# A nanobody interface on the UPF0235 protein Acid_4414

The target is Acid_4414, a small bacterial protein of the UPF0235 family. The binding site centres on a helical stretch from R44 to A50 and the loop residues G51 to P53. Around them lie R54 and R56, a loop from E73 to P76, and a helix bearing D79 and R83.

Target sequence: MARLTVRVHPRARRSEITGRLGDAWKLALAAPPVDGKANDECVRFLAGWAGVPRSRVRIVTGLTSRIKVVEIEGVPQEDLERRLKASP

Starting nanobody (VHH): QVQLQESGGGVVGPGGSLRLACAFSGRTSSVIAVAWFRQTPGEERDFVAAIRRSIGLKSYGDFVEGRFTITRDNAKNTVNLQMNFLKPEDTADYYCAARLDYYGNSDFDYWGQGTQVTVSS

Predicted starting complex, target first:
């Protein structure tokens, strides 16, 4: 189980990891910040980036915040962090 | 546009090992991730393991408990699943599946036909 802190930036042209911000990763989301759409896109994008089904990814804190903690099941924390630094 | 073919299934006793292979062909440069799933009759598919092709990030289902290892060979367009310490509850049809991009609504776009693994006493 790995946790990733993201700062989300909705209303982007495309979803992407755009860089680091302190302890968090900046995450542009191609979704409006309403009706849980940004949360859905956050989960969808990170699942795709990690190569796992969406069911392995969930937002554990920050459902109404731009700063979110996301869990990815079955991935070691150290491995996730190493791969984030390597490339999107 | 991508075809997947599983191989390596068979019958083994408890504690045995099998190595499954997933060969994919077609527009293989578009494949970003390959996963293994399994299914028993009357049940939903369970996630077994996944690997991101370019960065090698691996993920495993909880029931794997360190017994399986997913690996890739990008030059041969194959992904393998080494299964050790097999238990009767690992008996299932095993499927590989491919994901082609981050931005689609589907988790996995293409599926193989499956290979049967039977662990019998």

Both chains are numbered sequentially, without an antibody numbering scheme. All structures and binding effects here come from computation rather than experiment. Each design adds mutations to the baseline, the best binder so far, and is compared with it.

## CDR3 and CDR2 across the site

The CDR3 mutation R99M scores above the starting nanobody and becomes the baseline. The arginine packs against target G48, whereas methionine covers both G48 and G51. Glycines leave backbone exposed, and a flexible, uncharged side chain plausibly lies on it more comfortably than a cation does amid the target's arginines. Elsewhere, binder S106 gains contact with target R44, while binder I55 and L57 lose some of their contacts.

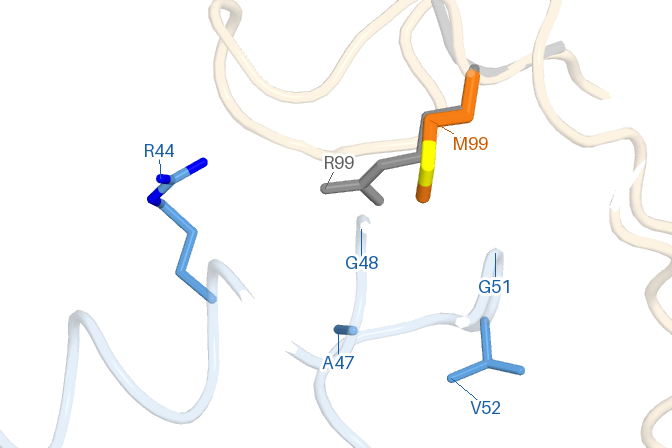
R99M near target R44, A47, G48, G51 and V52, with the old side chain gray, the new one orange and target residues blue. These views use one predicted model apiece and draw its polar contacts as dashes; the text counts only contacts that most of the models share.

With D107G, also in CDR3, predicted affinity decreases sharply. The aspartate forms a salt bridge with target R54, which glycine cannot replace, and the variant has no reliable modelled pose. The lost charge pair is a likely cause.

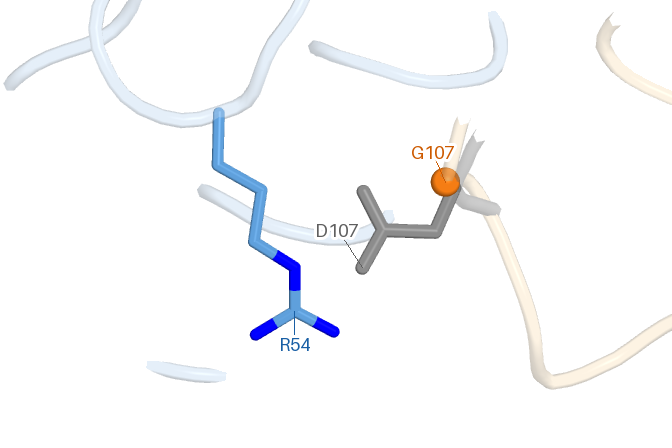
D107G beside target R54.

S59R, in CDR2, scores far below the baseline. The serine hydrogen-bonds to the backbone of target E73. With arginine the binding mode becomes uncertain, perhaps because so long a side chain cannot fit where a small hydroxyl sits.

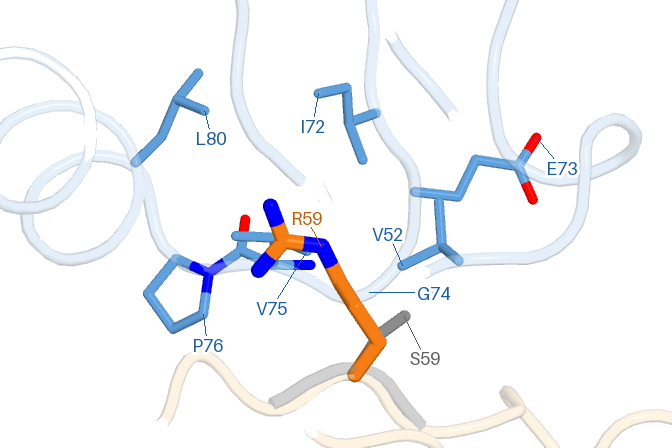
S59R laid onto the earlier pose, near target V52, I72 to P76 and L80.

The double mutation L57W/D107I brings a large decrease in predicted affinity. In the baseline, CDR2 residue L57 rests on target A50, V75 and D79, and D107 pairs with target R54. Tryptophan may crowd the first site and isoleucine removes the charge at the second, but this design yields no dependable pose and cannot separate the two effects.

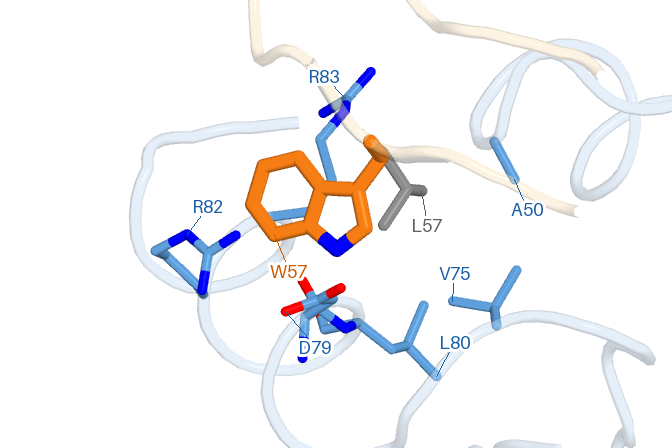
L57W laid onto the earlier pose, near target A50, V75, D79, L80, R82 and R83.

F108Y, in CDR3, also scores far below the baseline. The phenylalanine lies against target V52 and P53, a nonpolar patch. Although tyrosine adds only a hydroxyl, the complex can no longer be modelled with confidence, which suggests that a polar group is poorly accommodated here.

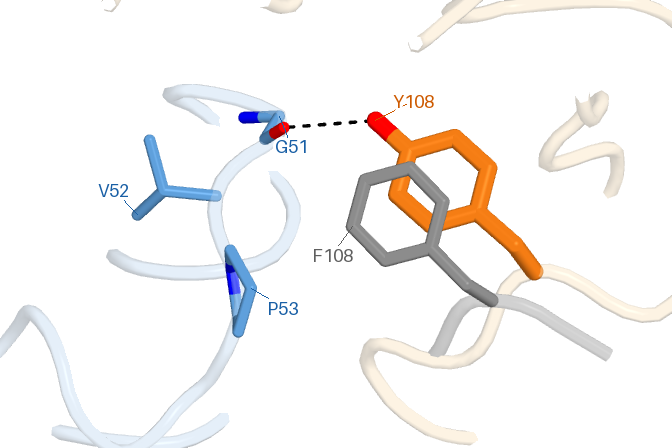
F108Y beside target G51, V52 and P53.

## The tip of CDR2

Predicted affinity increases greatly with I55E, which is carried forward. Isoleucine merely packs against target R83; glutamate keeps that packing and adds a salt bridge. Its methylene groups can lie along the arginine while its carboxylate meets the charged end, a likely source of the gain. Binder R52 also acquires a hydrogen bond to the backbone of target G48.

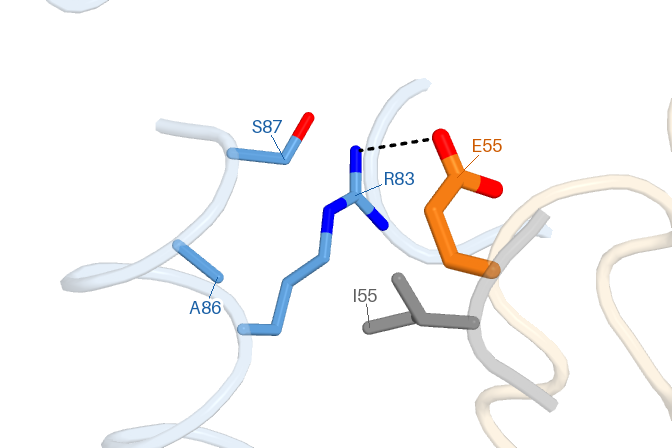
I55E near target R83, A86 and S87.

S54K scores above the baseline and joins it. Neither serine nor lysine at this binder position touches the target consistently, so the contacts leave the improvement unexplained.

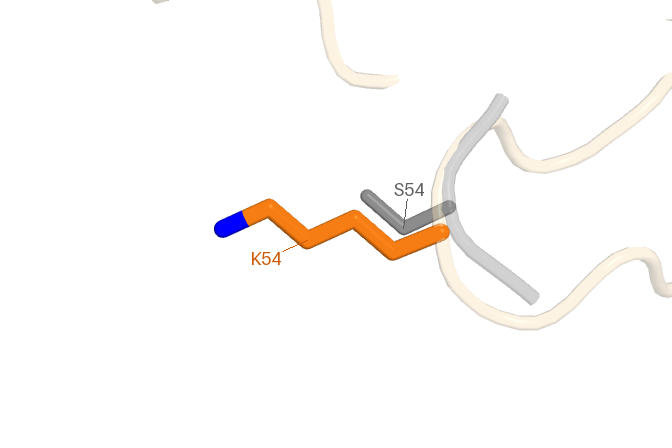
S54K, with no target residue close enough to be drawn.

## CDR3 and CDR1 from target R44 to R54

D107I on its own scores far below the baseline. As with glycine, the salt bridge to target R54 is no longer possible and no credible pose emerges. A tiny residue and a bulky nonpolar one fare alike, pointing to the carboxylate as the feature that matters. This mutation could thus account for the L57W/D107I result by itself, leaving the effect of tryptophan unknown.

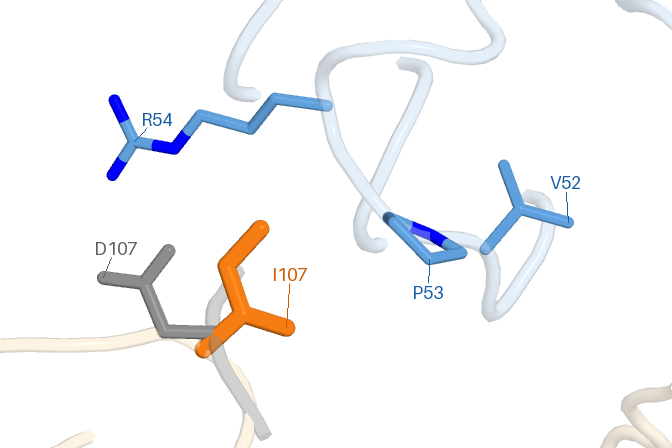
D107I laid onto the earlier pose, near target V52, P53 and R54.

The CDR1 pair I32K/A33S increases predicted affinity, and both mutations enter the baseline. I32 only grazes target G48, whereas lysine packs against it and hydrogen-bonds to its backbone. Serine keeps the alanine's contact with target G51 and adds a hydrogen bond to that backbone too. Donors seem well suited to these exposed glycines, though neither mutation can be credited alone. Binder R52 trades its bond to G48 for packing on G51, and framework residue D62 gains a salt bridge with target R56.

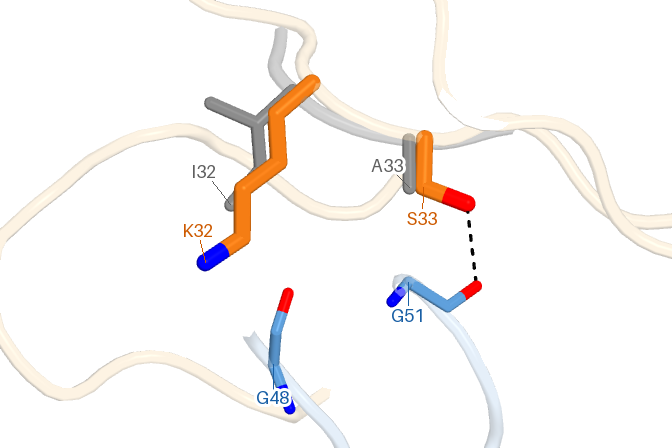
I32K/A33S beside target G48 and G51.

S106P, in CDR3, scores below the baseline. Proline retains the serine's packing on target R44 and A47 and even reaches R54. However, binder K32 loses both its interactions with target G48, and binder L57 loses its renewed contact with target R83. The rigid ring may shift the binder enough to cost more than it adds.

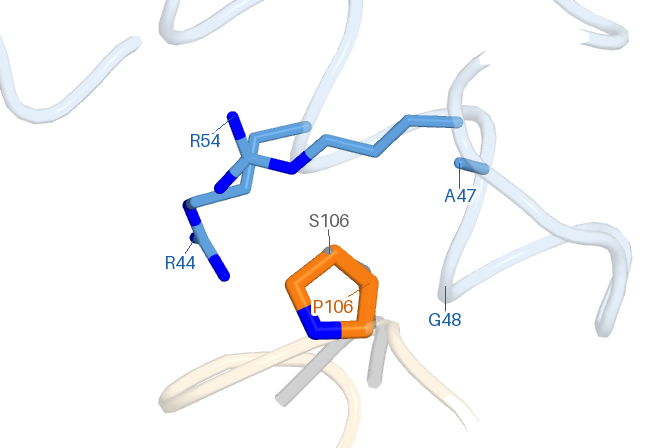
S106P near target R44, A47, G48 and R54.

## CDR2 between target W49 and S87

Predicted affinity decreases steeply with L57Y. Leucine sits among target A50, V75, D79 and R83. Tyrosine instead touches P76 and D79, hydrogen-bonding to the latter, and gives up the other three. Binder R52 also loses its bond to the backbone of target W49, and binder E55 its packing on R83. The ring apparently does not fit the leucine's niche, and the new polar contact is poor compensation.

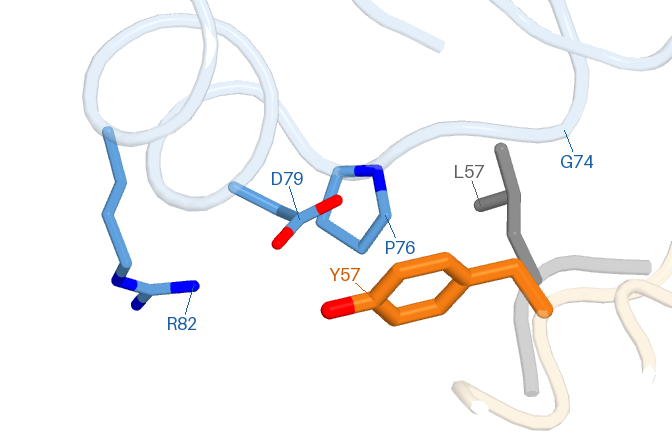
L57Y near target G74, P76, D79 and R82, with the old binder laid onto the new pose.

E55Y scores below the baseline. Tyrosine packs on target R83 and extends to S87, but cannot form the glutamate's salt bridge, and binder K32, R52 and L57 each lose a packing contact. Charge pairing appears to be worth more here than a broader surface.

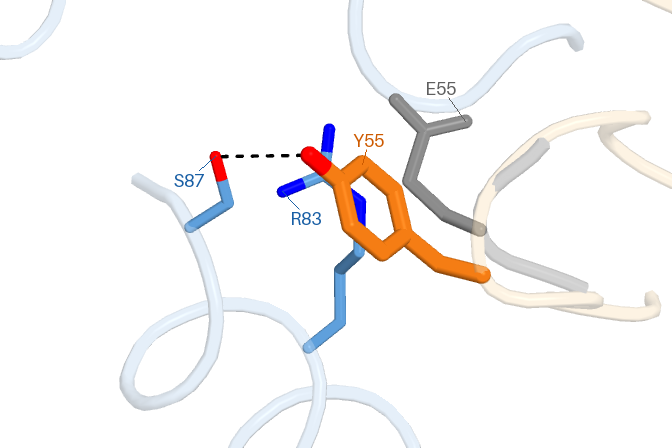
E55Y beside target R83 and S87.

Repeating S59R on the present baseline again causes a large decrease in predicted affinity. Once more, a serine bonded to the backbone of target E73 gives way to a variant that cannot be placed reliably. The intervening mutations have not made arginine tolerable.

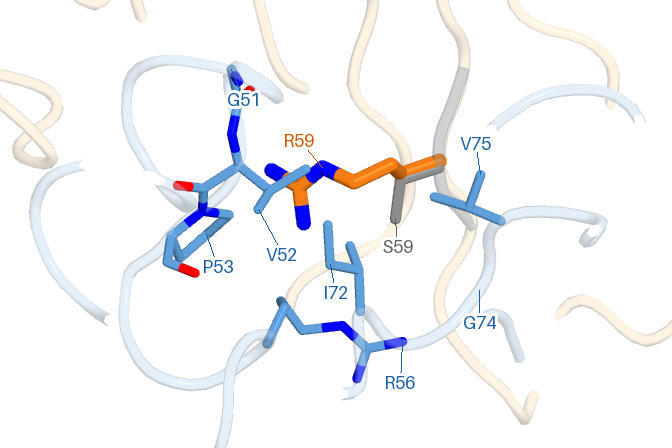
S59R laid onto the earlier pose, near target G51 to P53, R56, I72, G74 and V75.

The reversion E55I scores below the baseline. Isoleucine packs on target W49, and its backbone hydrogen-bonds to target R83, but the salt bridge is gone. Binder K32 and M99 also stop packing on target G48. Together with the tyrosine result, this supports a preference for an acid at binder position 55.

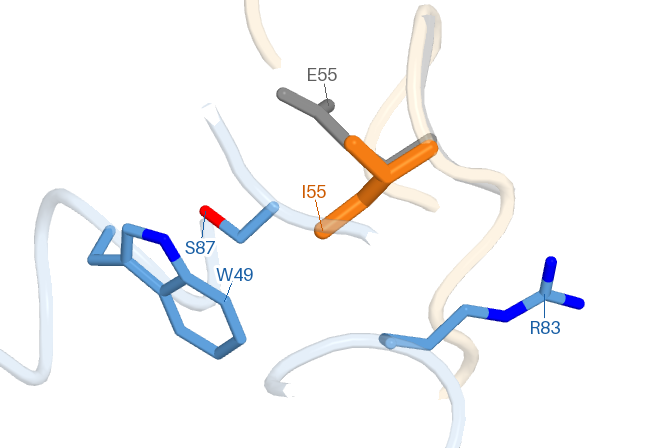
E55I near target W49, R83 and S87.

With L57I, predicted affinity decreases sharply. Of the leucine's partners, target A50, V75, D79 and R83, only R83 remains, and binder K32, R52 and S106 lose packing as well. The two residues are isomers, but isoleucine branches closer to the backbone. As with tyrosine, the problem is probably shape.

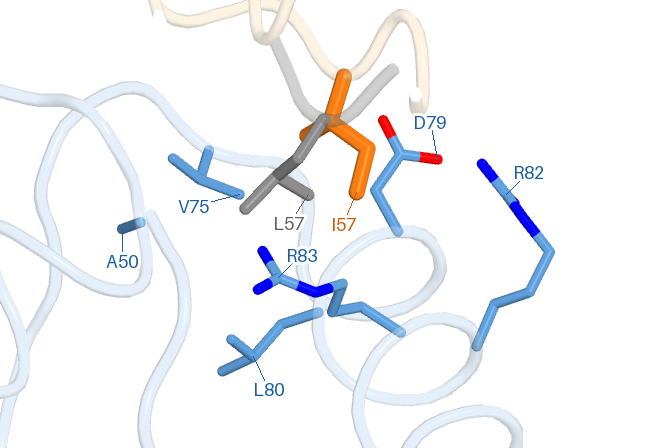
L57I near target A50, V75, D79, L80, R82 and R83.

## CDR3 at target V52 and P53

F108N scores far below the baseline. The small polar amide removes the ring that covers target V52 and P53, and the pose becomes uncertain. Both replacements at this position introduce polarity, so the patch seems to need a purely nonpolar partner.

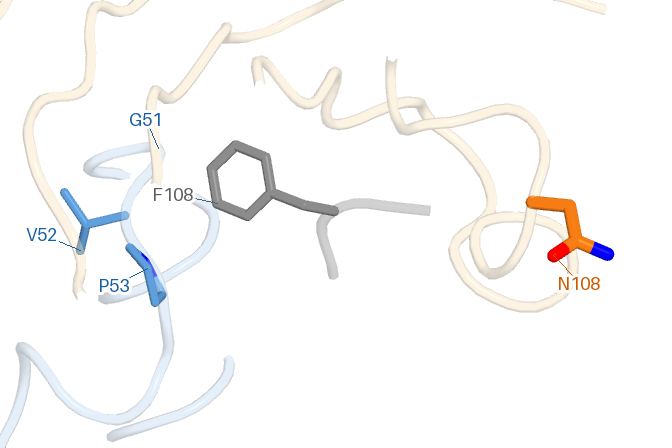
F108N laid onto the earlier pose, near target G51, V52 and P53.

## The interface as a whole

The best design is I32K/A33S/S54K/I55E/R99M. It scores far above the starting nanobody, and its interface is predicted with confidence.

Final sequence: QVQLQESGGGVVGPGGSLRLACAFSGRTSSVKSVAWFRQTPGEERDFVAAIRRKEGLKSYGDFVEGRFTITRDNAKNTVNLQMNFLKPEDTADYYCAAMLDYYGNSDFDYWGQGTQVTVSS

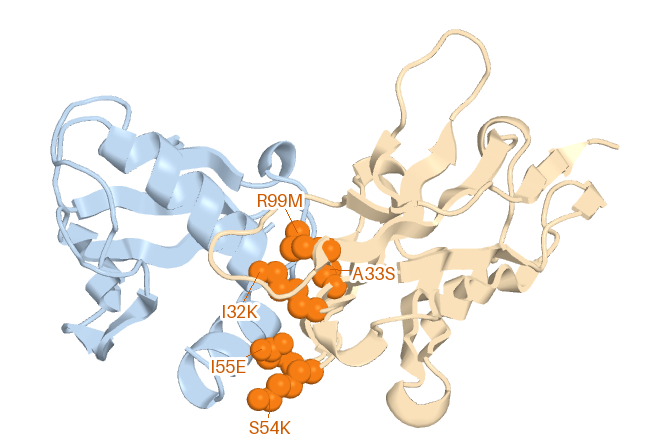
The final complex, with the target pale blue, the binder pale orange and the side chains that differ from the start as orange spheres.

The predictions favor a binder that meets this target's arginines with acids. E55 pairs with target R83 and D62 with target R56. D107 tolerates neither replacement tried, although its earlier salt bridge to target R54 is not among the final model's contacts. Over target G48 and G51, the preferred arrangement is uncharged M99 alongside the hydrogen-bond donors K32 and S33, which were tested only together. Binder K54 is favored without an evident structural reason.

Close fit appears to matter elsewhere: binder L57 against target A50 and V75, F108 on target V52 and P53 next to framework residues F37 and F47, and a small S59 at the backbone of target E73. On the binder, the predictions argue against tyrosine or isoleucine at 57, polar groups at 108, arginine at 59, proline at 106, and removal of the acid at 55 or 107.